# Binding a ribonuclease P protein with two helices

A phenylalanine in a loop between two strands marks this site on the ribonuclease P protein component from Chitinophagaceae. Beside it lie a hydrophobic sheet face, a helix and a lysine-rich loop. The binder is a 68-residue minibinder with two helices. All structures and shifts in binding described here come from computation, and none has been confirmed by measurement.

Target sequence: MKRFGLPATEKLKSRKAIDALFRGGQRFSVFPVLVWHRWTAGAAEPGLQAGFTCSKKHFKRAHDRNRVKRLLREAYRLQKPELLEAVHGRELHGELFFVFVDKTLPTFAVIHAAVGKSLRHLQKKSHEVAH

Starting binder: QEEGEESEEEREREELLEFLRRALRETYRELLRQAREQGPEAAERLKENMEDVFQDIIEEVKELLEEE

Each mutant is built on and compared with the reference, the best design so far. All changes are in the binder, and target residues are identified as such.

## The sheet face and the Phe31 loop

The first mutant, p.Val53Ile with p.Glu68Gln, is predicted to strengthen binding. In helix 2, the longer Ile53 keeps valine's contact with target Val101 and also reaches target His58, plausibly filling space better. Terminal Gln68 still touches target Arg15 but loses a backbone hydrogen bond there and contact with target Ser14. Either change could be responsible, and both enter the reference.

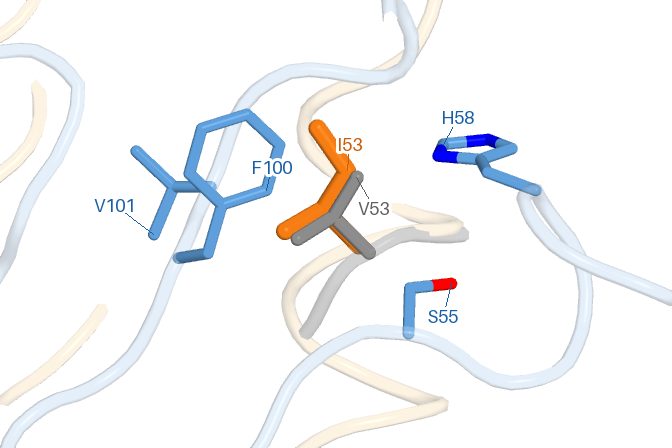
The p.Val53Ile change near target His58 and Val101, with the old side chain gray, the new one orange and target residues blue. Only one of the repeated predictions is pictured each time, with dashes for its possible hydrogen bonds; some don't hold up in repeat predictions, and the text doesn't count them.

Combining p.Ala42Glu and p.Leu46Val is predicted to weaken binding greatly. In the reference, Ala42 rests against target Phe31, while Leu46 grazes target Phe31 and Val101. The mutant cannot be placed reliably, but a carboxylate beside an aromatic ring and a shortened hydrophobic neighbor both look unfavorable.

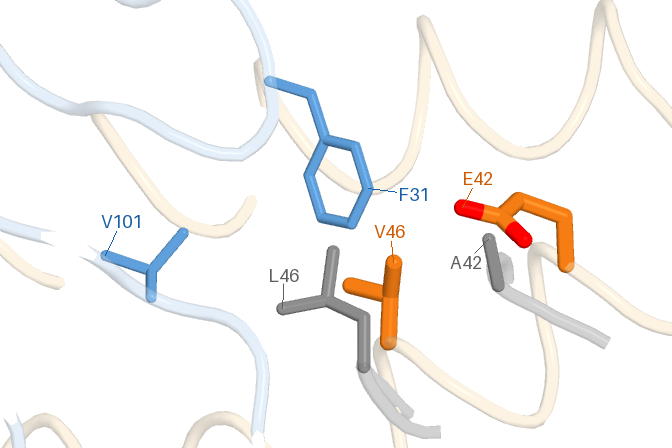
The p.Ala42Glu and p.Leu46Val changes near target Phe31 and Val101, overlaid on the reference pose.

The pair p.Arg13Asp and p.Gln34Trp underperforms badly in silico. Asp13 gains a salt bridge to target Arg15. In helix 1, however, Gln34 hydrogen-bonds to target Ser29 and the backbone of target Ser29 and Phe31, whereas tryptophan merely packs there. Losing the amide's bonds probably outweighs the new charge pair.

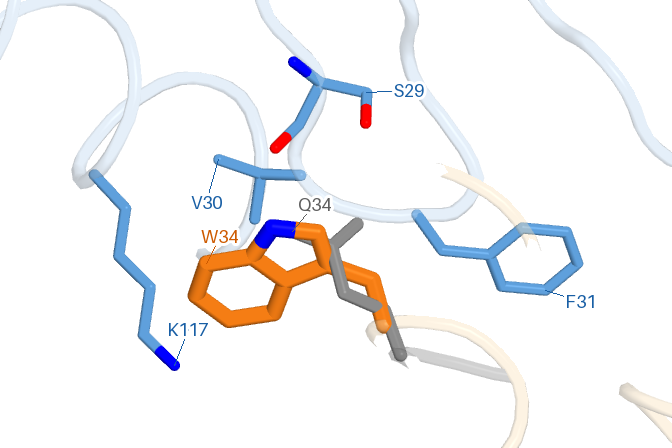
The p.Gln34Trp change beside target Ser29, Val30 and Phe31.

With p.Leu31Phe and p.Asp56Ile, the binder is predicted to bind far worse. Leu31 normally nestles among target Ser29, Phe31, Leu34 and Val101, while Asp56 hydrogen-bonds to target Ser55 and the Lys57 backbone. No dependable pose emerges. The ring may crowd its niche, and isoleucine's side chain cannot accept hydrogen bonds.

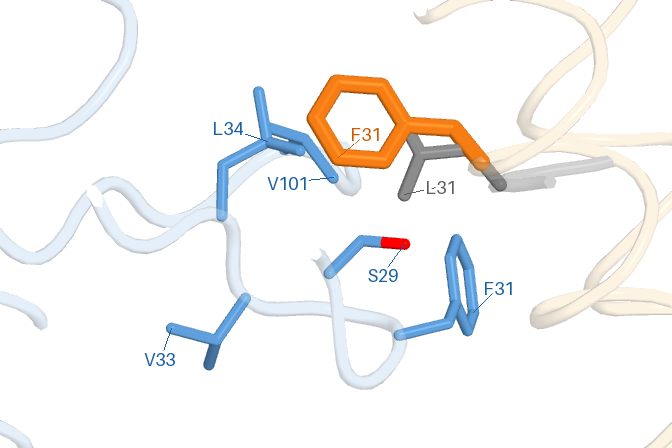
The p.Leu31Phe change near target Phe31, Leu34 and Val101, overlaid on the reference pose.

A mutant carrying p.Glu30Val and p.Arg45Lys falls far short in silico. Position 30 is marginal to the interface with either side chain. Lys45 keeps arginine's salt bridge to target Asp102 but loses the hydrogen bond to target Thr104 and leans on target Phe31 as the binder shifts. Charge alone may not replace arginine's broader bonding reach.

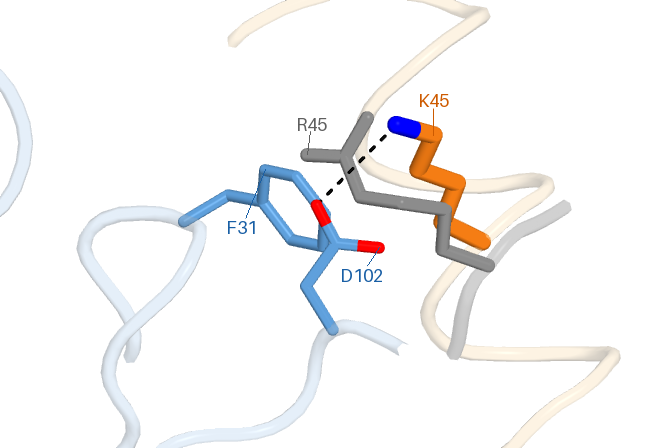
The p.Arg45Lys change near target Phe31 and Asp102, with the old binder overlaid on the new pose.

Together, p.Leu31Val and p.Arg45Leu are predicted to weaken binding sharply, leaving the pose uncertain. Valine has less reach into the niche around target Leu34 and Val101, and leucine can offer no polar bonds to target Asp102 or Thr104. Either deficit could matter.

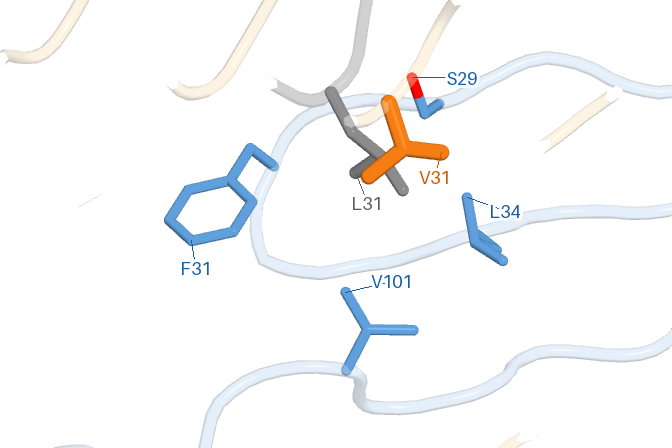
The p.Leu31Val change among target Ser29, Phe31, Leu34 and Val101.

## The lysine-rich loop and the edges of the sheet

The changes p.Glu9Asp, p.Asp56Tyr and p.Glu63Gln underperform in silico. Tyr56 trades aspartate's hydrogen bonds for others to target Thr53 and the Cys54 backbone. Salt bridges disappear from position 9 to target Arg15 and from position 63 to target Lys56, which may be costly against so basic a surface.

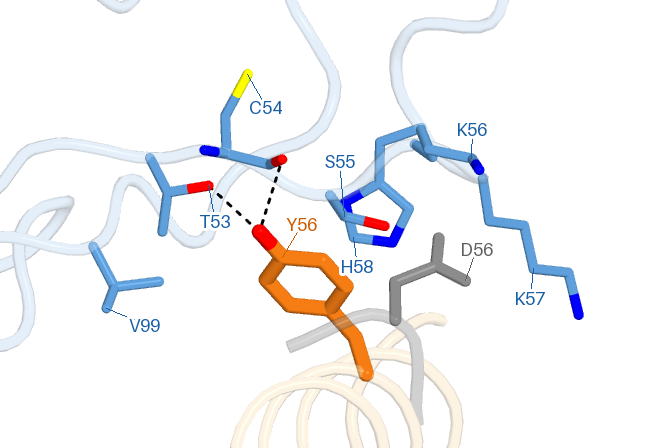
The p.Asp56Tyr change beside target Thr53, Cys54, Ser55 and Lys57.

The mutant with p.Gln34Met and p.Ala42Phe is predicted to bind worse. Met34 gives up glutamine's hydrogen bonds and lies against target Arg27 and Phe28. Phe42 touches target Ser29 and Val101 as well as Phe31. The whole binder shifts, suggesting that the added bulk or the missing amide disturbs its alignment.

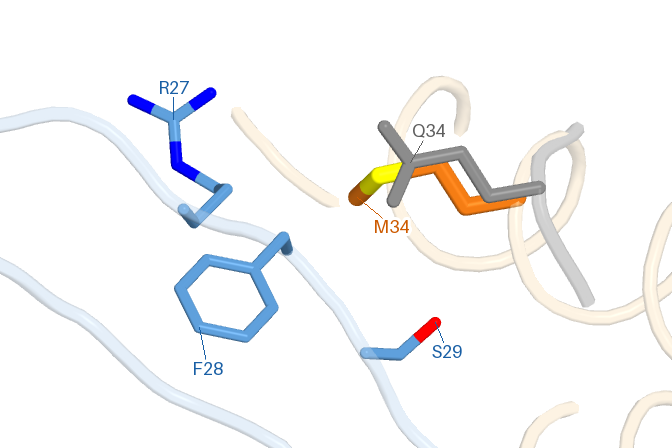
The p.Gln34Met change near target Arg27, Phe28 and Ser29, with the old binder overlaid on the new pose.

Introducing p.Leu16Gln, p.Glu30Tyr and p.Glu66Asp is predicted to weaken binding severely, and no trustworthy pose results. Glu30 and Glu66 have little or no target contact, whereas Leu16 lies against target Asp19, Phe22 and Arg23. A polar amide on that helical patch is therefore the likeliest problem.

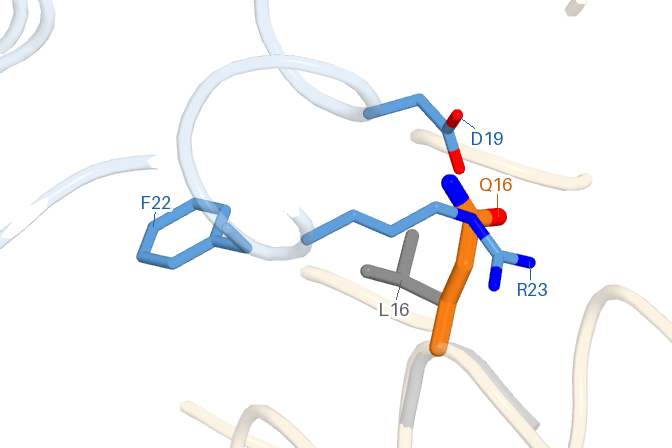
The p.Leu16Gln change near target Asp19, Phe22 and Arg23, overlaid on the reference pose.

The combination of p.Ala42Met, p.Ile53Ala and p.Leu65Glu underperforms by a wide margin in silico. Met42 still meets target Phe31, but Ala53 no longer reaches target His58, and Glu65 loses leucine's contact with target Ile18, packing against target Arg15 instead. The pose moves, perhaps because helix 2 has less hydrophobic support.

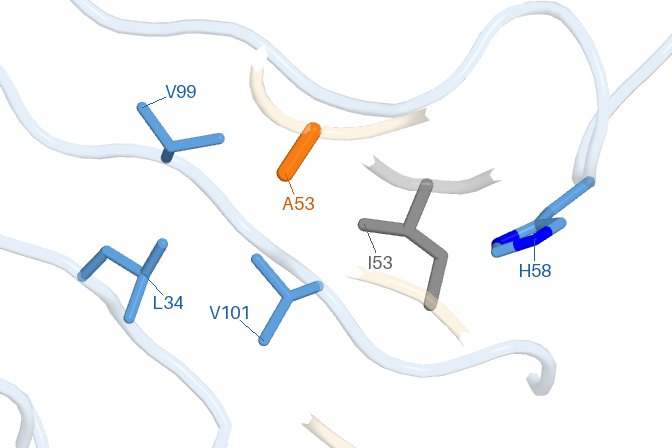
The p.Ile53Ala change near target His58, Val99 and Val101.

Predicted binding is weaker with p.Leu24Phe, p.Leu31Met and p.Glu60Asp. Phe24 swaps target Trp36 for target Leu34, while Met31 loses target Phe31 and Leu34. Asp60 keeps the salt bridge to target Lys56 and adds a hydrogen bond to target Thr53, so poorer hydrophobic fit seems the likelier cause.

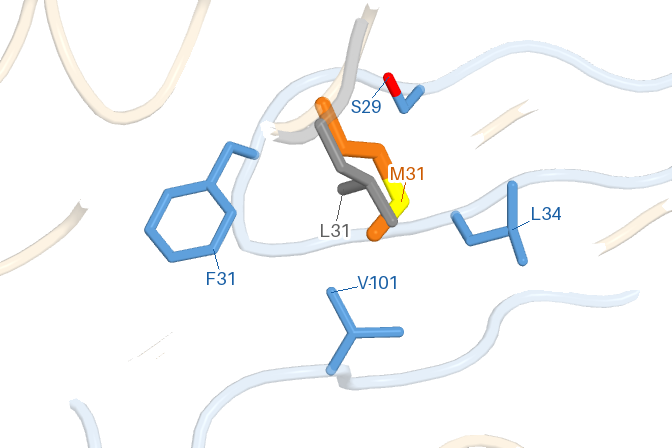
The p.Leu31Met change among target Ser29, Phe31, Leu34 and Val101.

Pairing p.Leu20Trp with p.Glu60Asp is predicted to weaken binding drastically. Leu20 spans target Phe22 and Trp36, but the bulkier tryptophan keeps only the former. Asp60 again reaches target Thr53, this time without the salt bridge to target Lys56. Both losses may contribute.

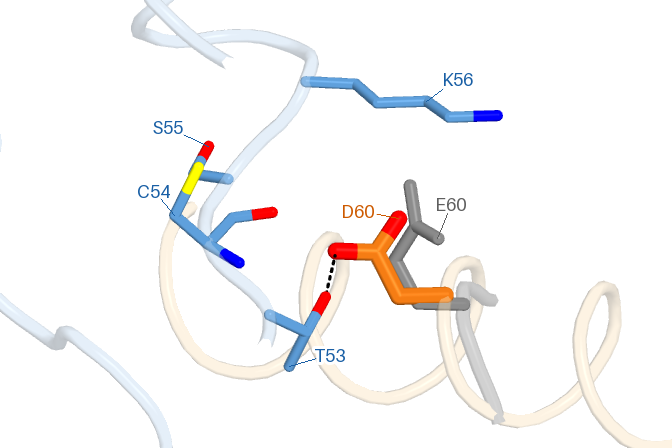
The p.Glu60Asp change near target Thr53, Ser55 and Lys56.

A mutant bearing p.Glu15Ala, p.Leu24Ile and p.Asp56Phe is predicted to bind worse. Position 15 loses only a glancing contact with target Arg23, and Ile24 retains target Trp36. Phe56 lies along target Thr53, Cys54, Ser55 and Val99, but this packing apparently does not repay aspartate's lost hydrogen bonds and charge.

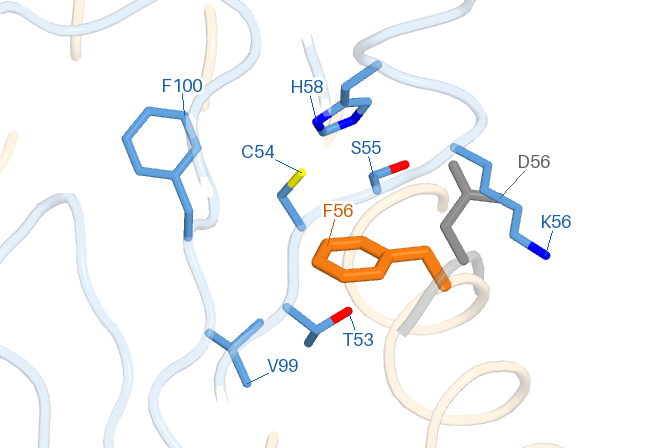
The p.Asp56Phe change beside target Thr53, Cys54, Ser55 and Val99.

The set p.Glu15Asp, p.Leu24Met and p.Leu31Phe underperforms in silico. Asp15 remains peripheral, and Met24 lets go of target Trp36. Phe31 of the binder leaves target Phe31 and Val101 for target Arg27, Phe28 and Trp36, while Gln34 loses a bond to the loop's backbone. The ring seems ill suited to leucine's niche.

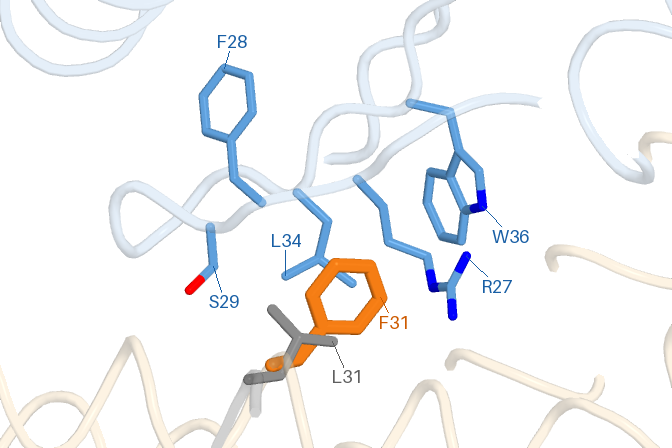
The p.Leu31Phe change near target Arg27, Phe28, Leu34 and Trp36, with the old binder overlaid on the new pose.

With p.Arg45Lys and p.Asp56Asn, predicted binding is much weaker and the pose is unresolved. Both changes look conservative. Yet lysine lacks the guanidinium of arginine, which engages target Asp102 and Thr104, and asparagine removes a negative charge beside target Lys56 and Lys57. Their separate effects are unknown.

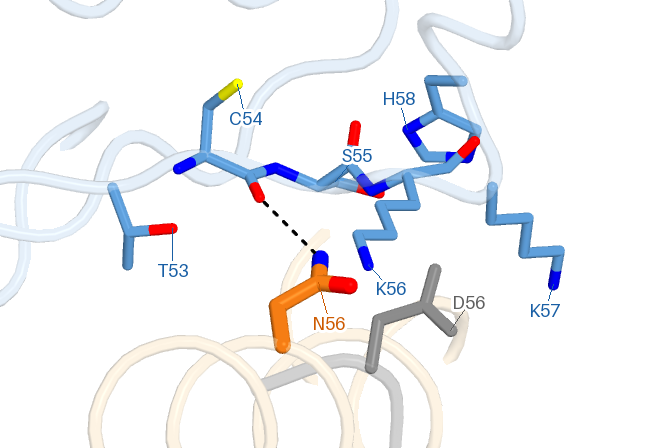
The p.Asp56Asn change near target Ser55, Lys56 and Lys57.

## Around target Phe22 and Arg27

The mutant combining p.Leu16Phe and p.Glu26Lys performs about equally in silico, so the reference stays. Phe16 preserves contact with target Phe22 and Arg23, while Lys26 forfeits the salt bridge to target Arg27. Both changes may be tolerated, or their effects may cancel.

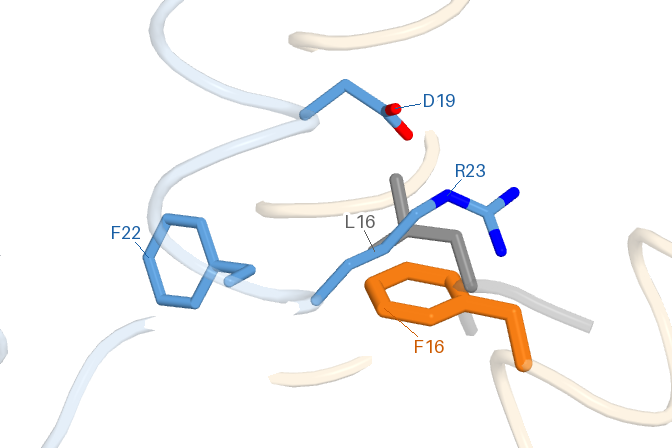
The p.Leu16Phe change beside target Asp19, Phe22 and Arg23.

The changes p.Glu12Arg and p.Val61Ile are predicted to strengthen binding, and both join the reference. Position 12 keeps its backbone-mediated hydrogen bond to target Arg23, and position 61 still rests on target Phe22. Isoleucine may fit more snugly, but the unchanged contacts do not explain the gain.

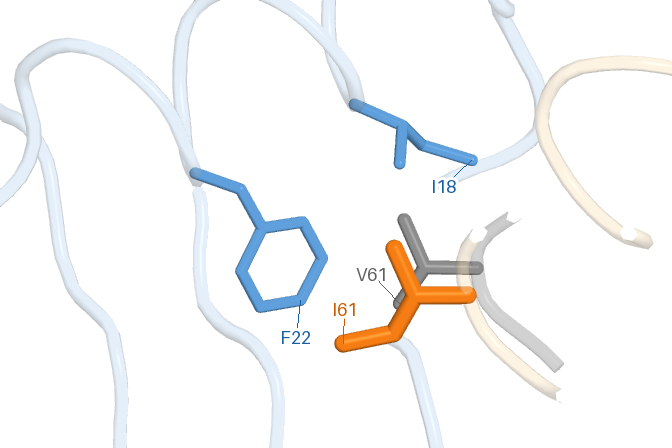
The p.Val61Ile change near target Ile18 and Phe22.

A mutant with p.Ala23Gln, p.Thr27Ser and p.Met50Ala outperforms the reference in silico and replaces it. Gln23 adds a backbone-mediated hydrogen bond to target Arg27. Ser27 exchanges threonine's packing on target Arg27 and Leu34 for a hydrogen bond to that arginine. Position 50 has no steady contact before or after, so better polar pairing is a plausible, though untested, explanation.

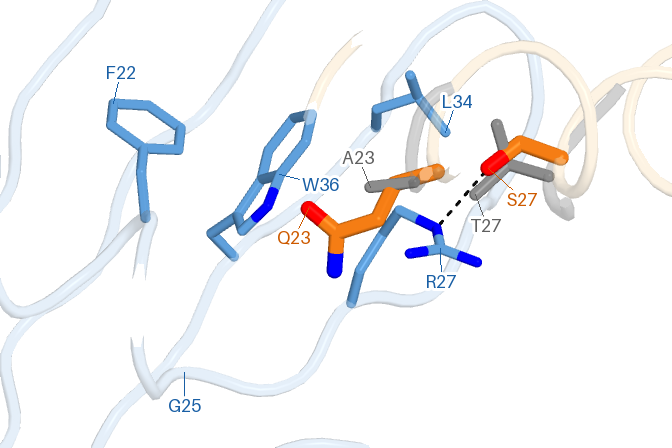
The p.Ala23Gln and p.Thr27Ser changes near target Arg27, Leu34 and Trp36.

## The whole interface

This last reference is the best design overall. It carries p.Glu12Arg, p.Ala23Gln, p.Thr27Ser, p.Met50Ala, p.Val53Ile, p.Val61Ile and p.Glu68Gln, has a confidently modelled interface, and is predicted to bind far better than the start.

Final binder: QEEGEESEEERRREELLEFLRRQLRESYRELLRQAREQGPEAAERLKENAEDIFQDIIEEIKELLEEQ

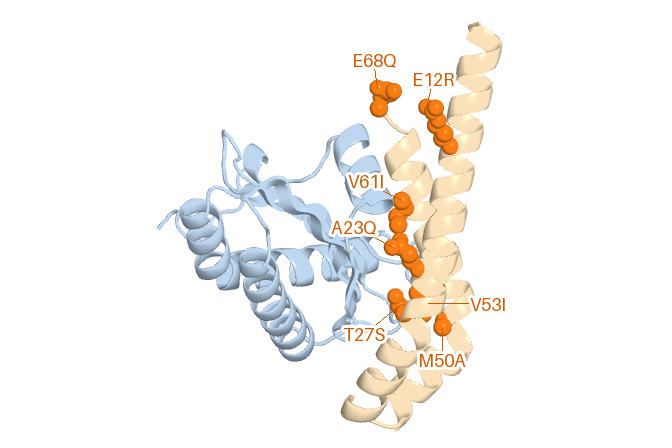
The final complex, with the target pale blue, the binder pale orange and side chains that differ from the start as orange spheres.

Because changes always come in groups, preferences at single positions remain inferences. The predictions favor moderately sized aliphatic side chains across the hydrophobic face: Leu20 and Leu24 against target Trp36, Leu31 between target Phe31, Leu34 and Val101, Ile53 by target His58, and Ile61 on target Phe22. Position 16 appears to accept leucine or phenylalanine, while a small Ala42 and a full-length Leu46 suit target Phe31.

Around that core, the predictions favor specific polar partners: Gln34 for the backbone of the target's Phe31 loop, Arg45 for target Asp102 and Thr104, Gln23 and Ser27 by target Arg27, and Asp56, Glu60 and Glu63 along the lysine-rich loop. They argue against enlarging positions 20, 31 or 42, shrinking position 53, putting polar groups on hydrophobic contacts, and replacing Gln34, Arg45 or Asp56, even with a close chemical relative in the case of the latter two.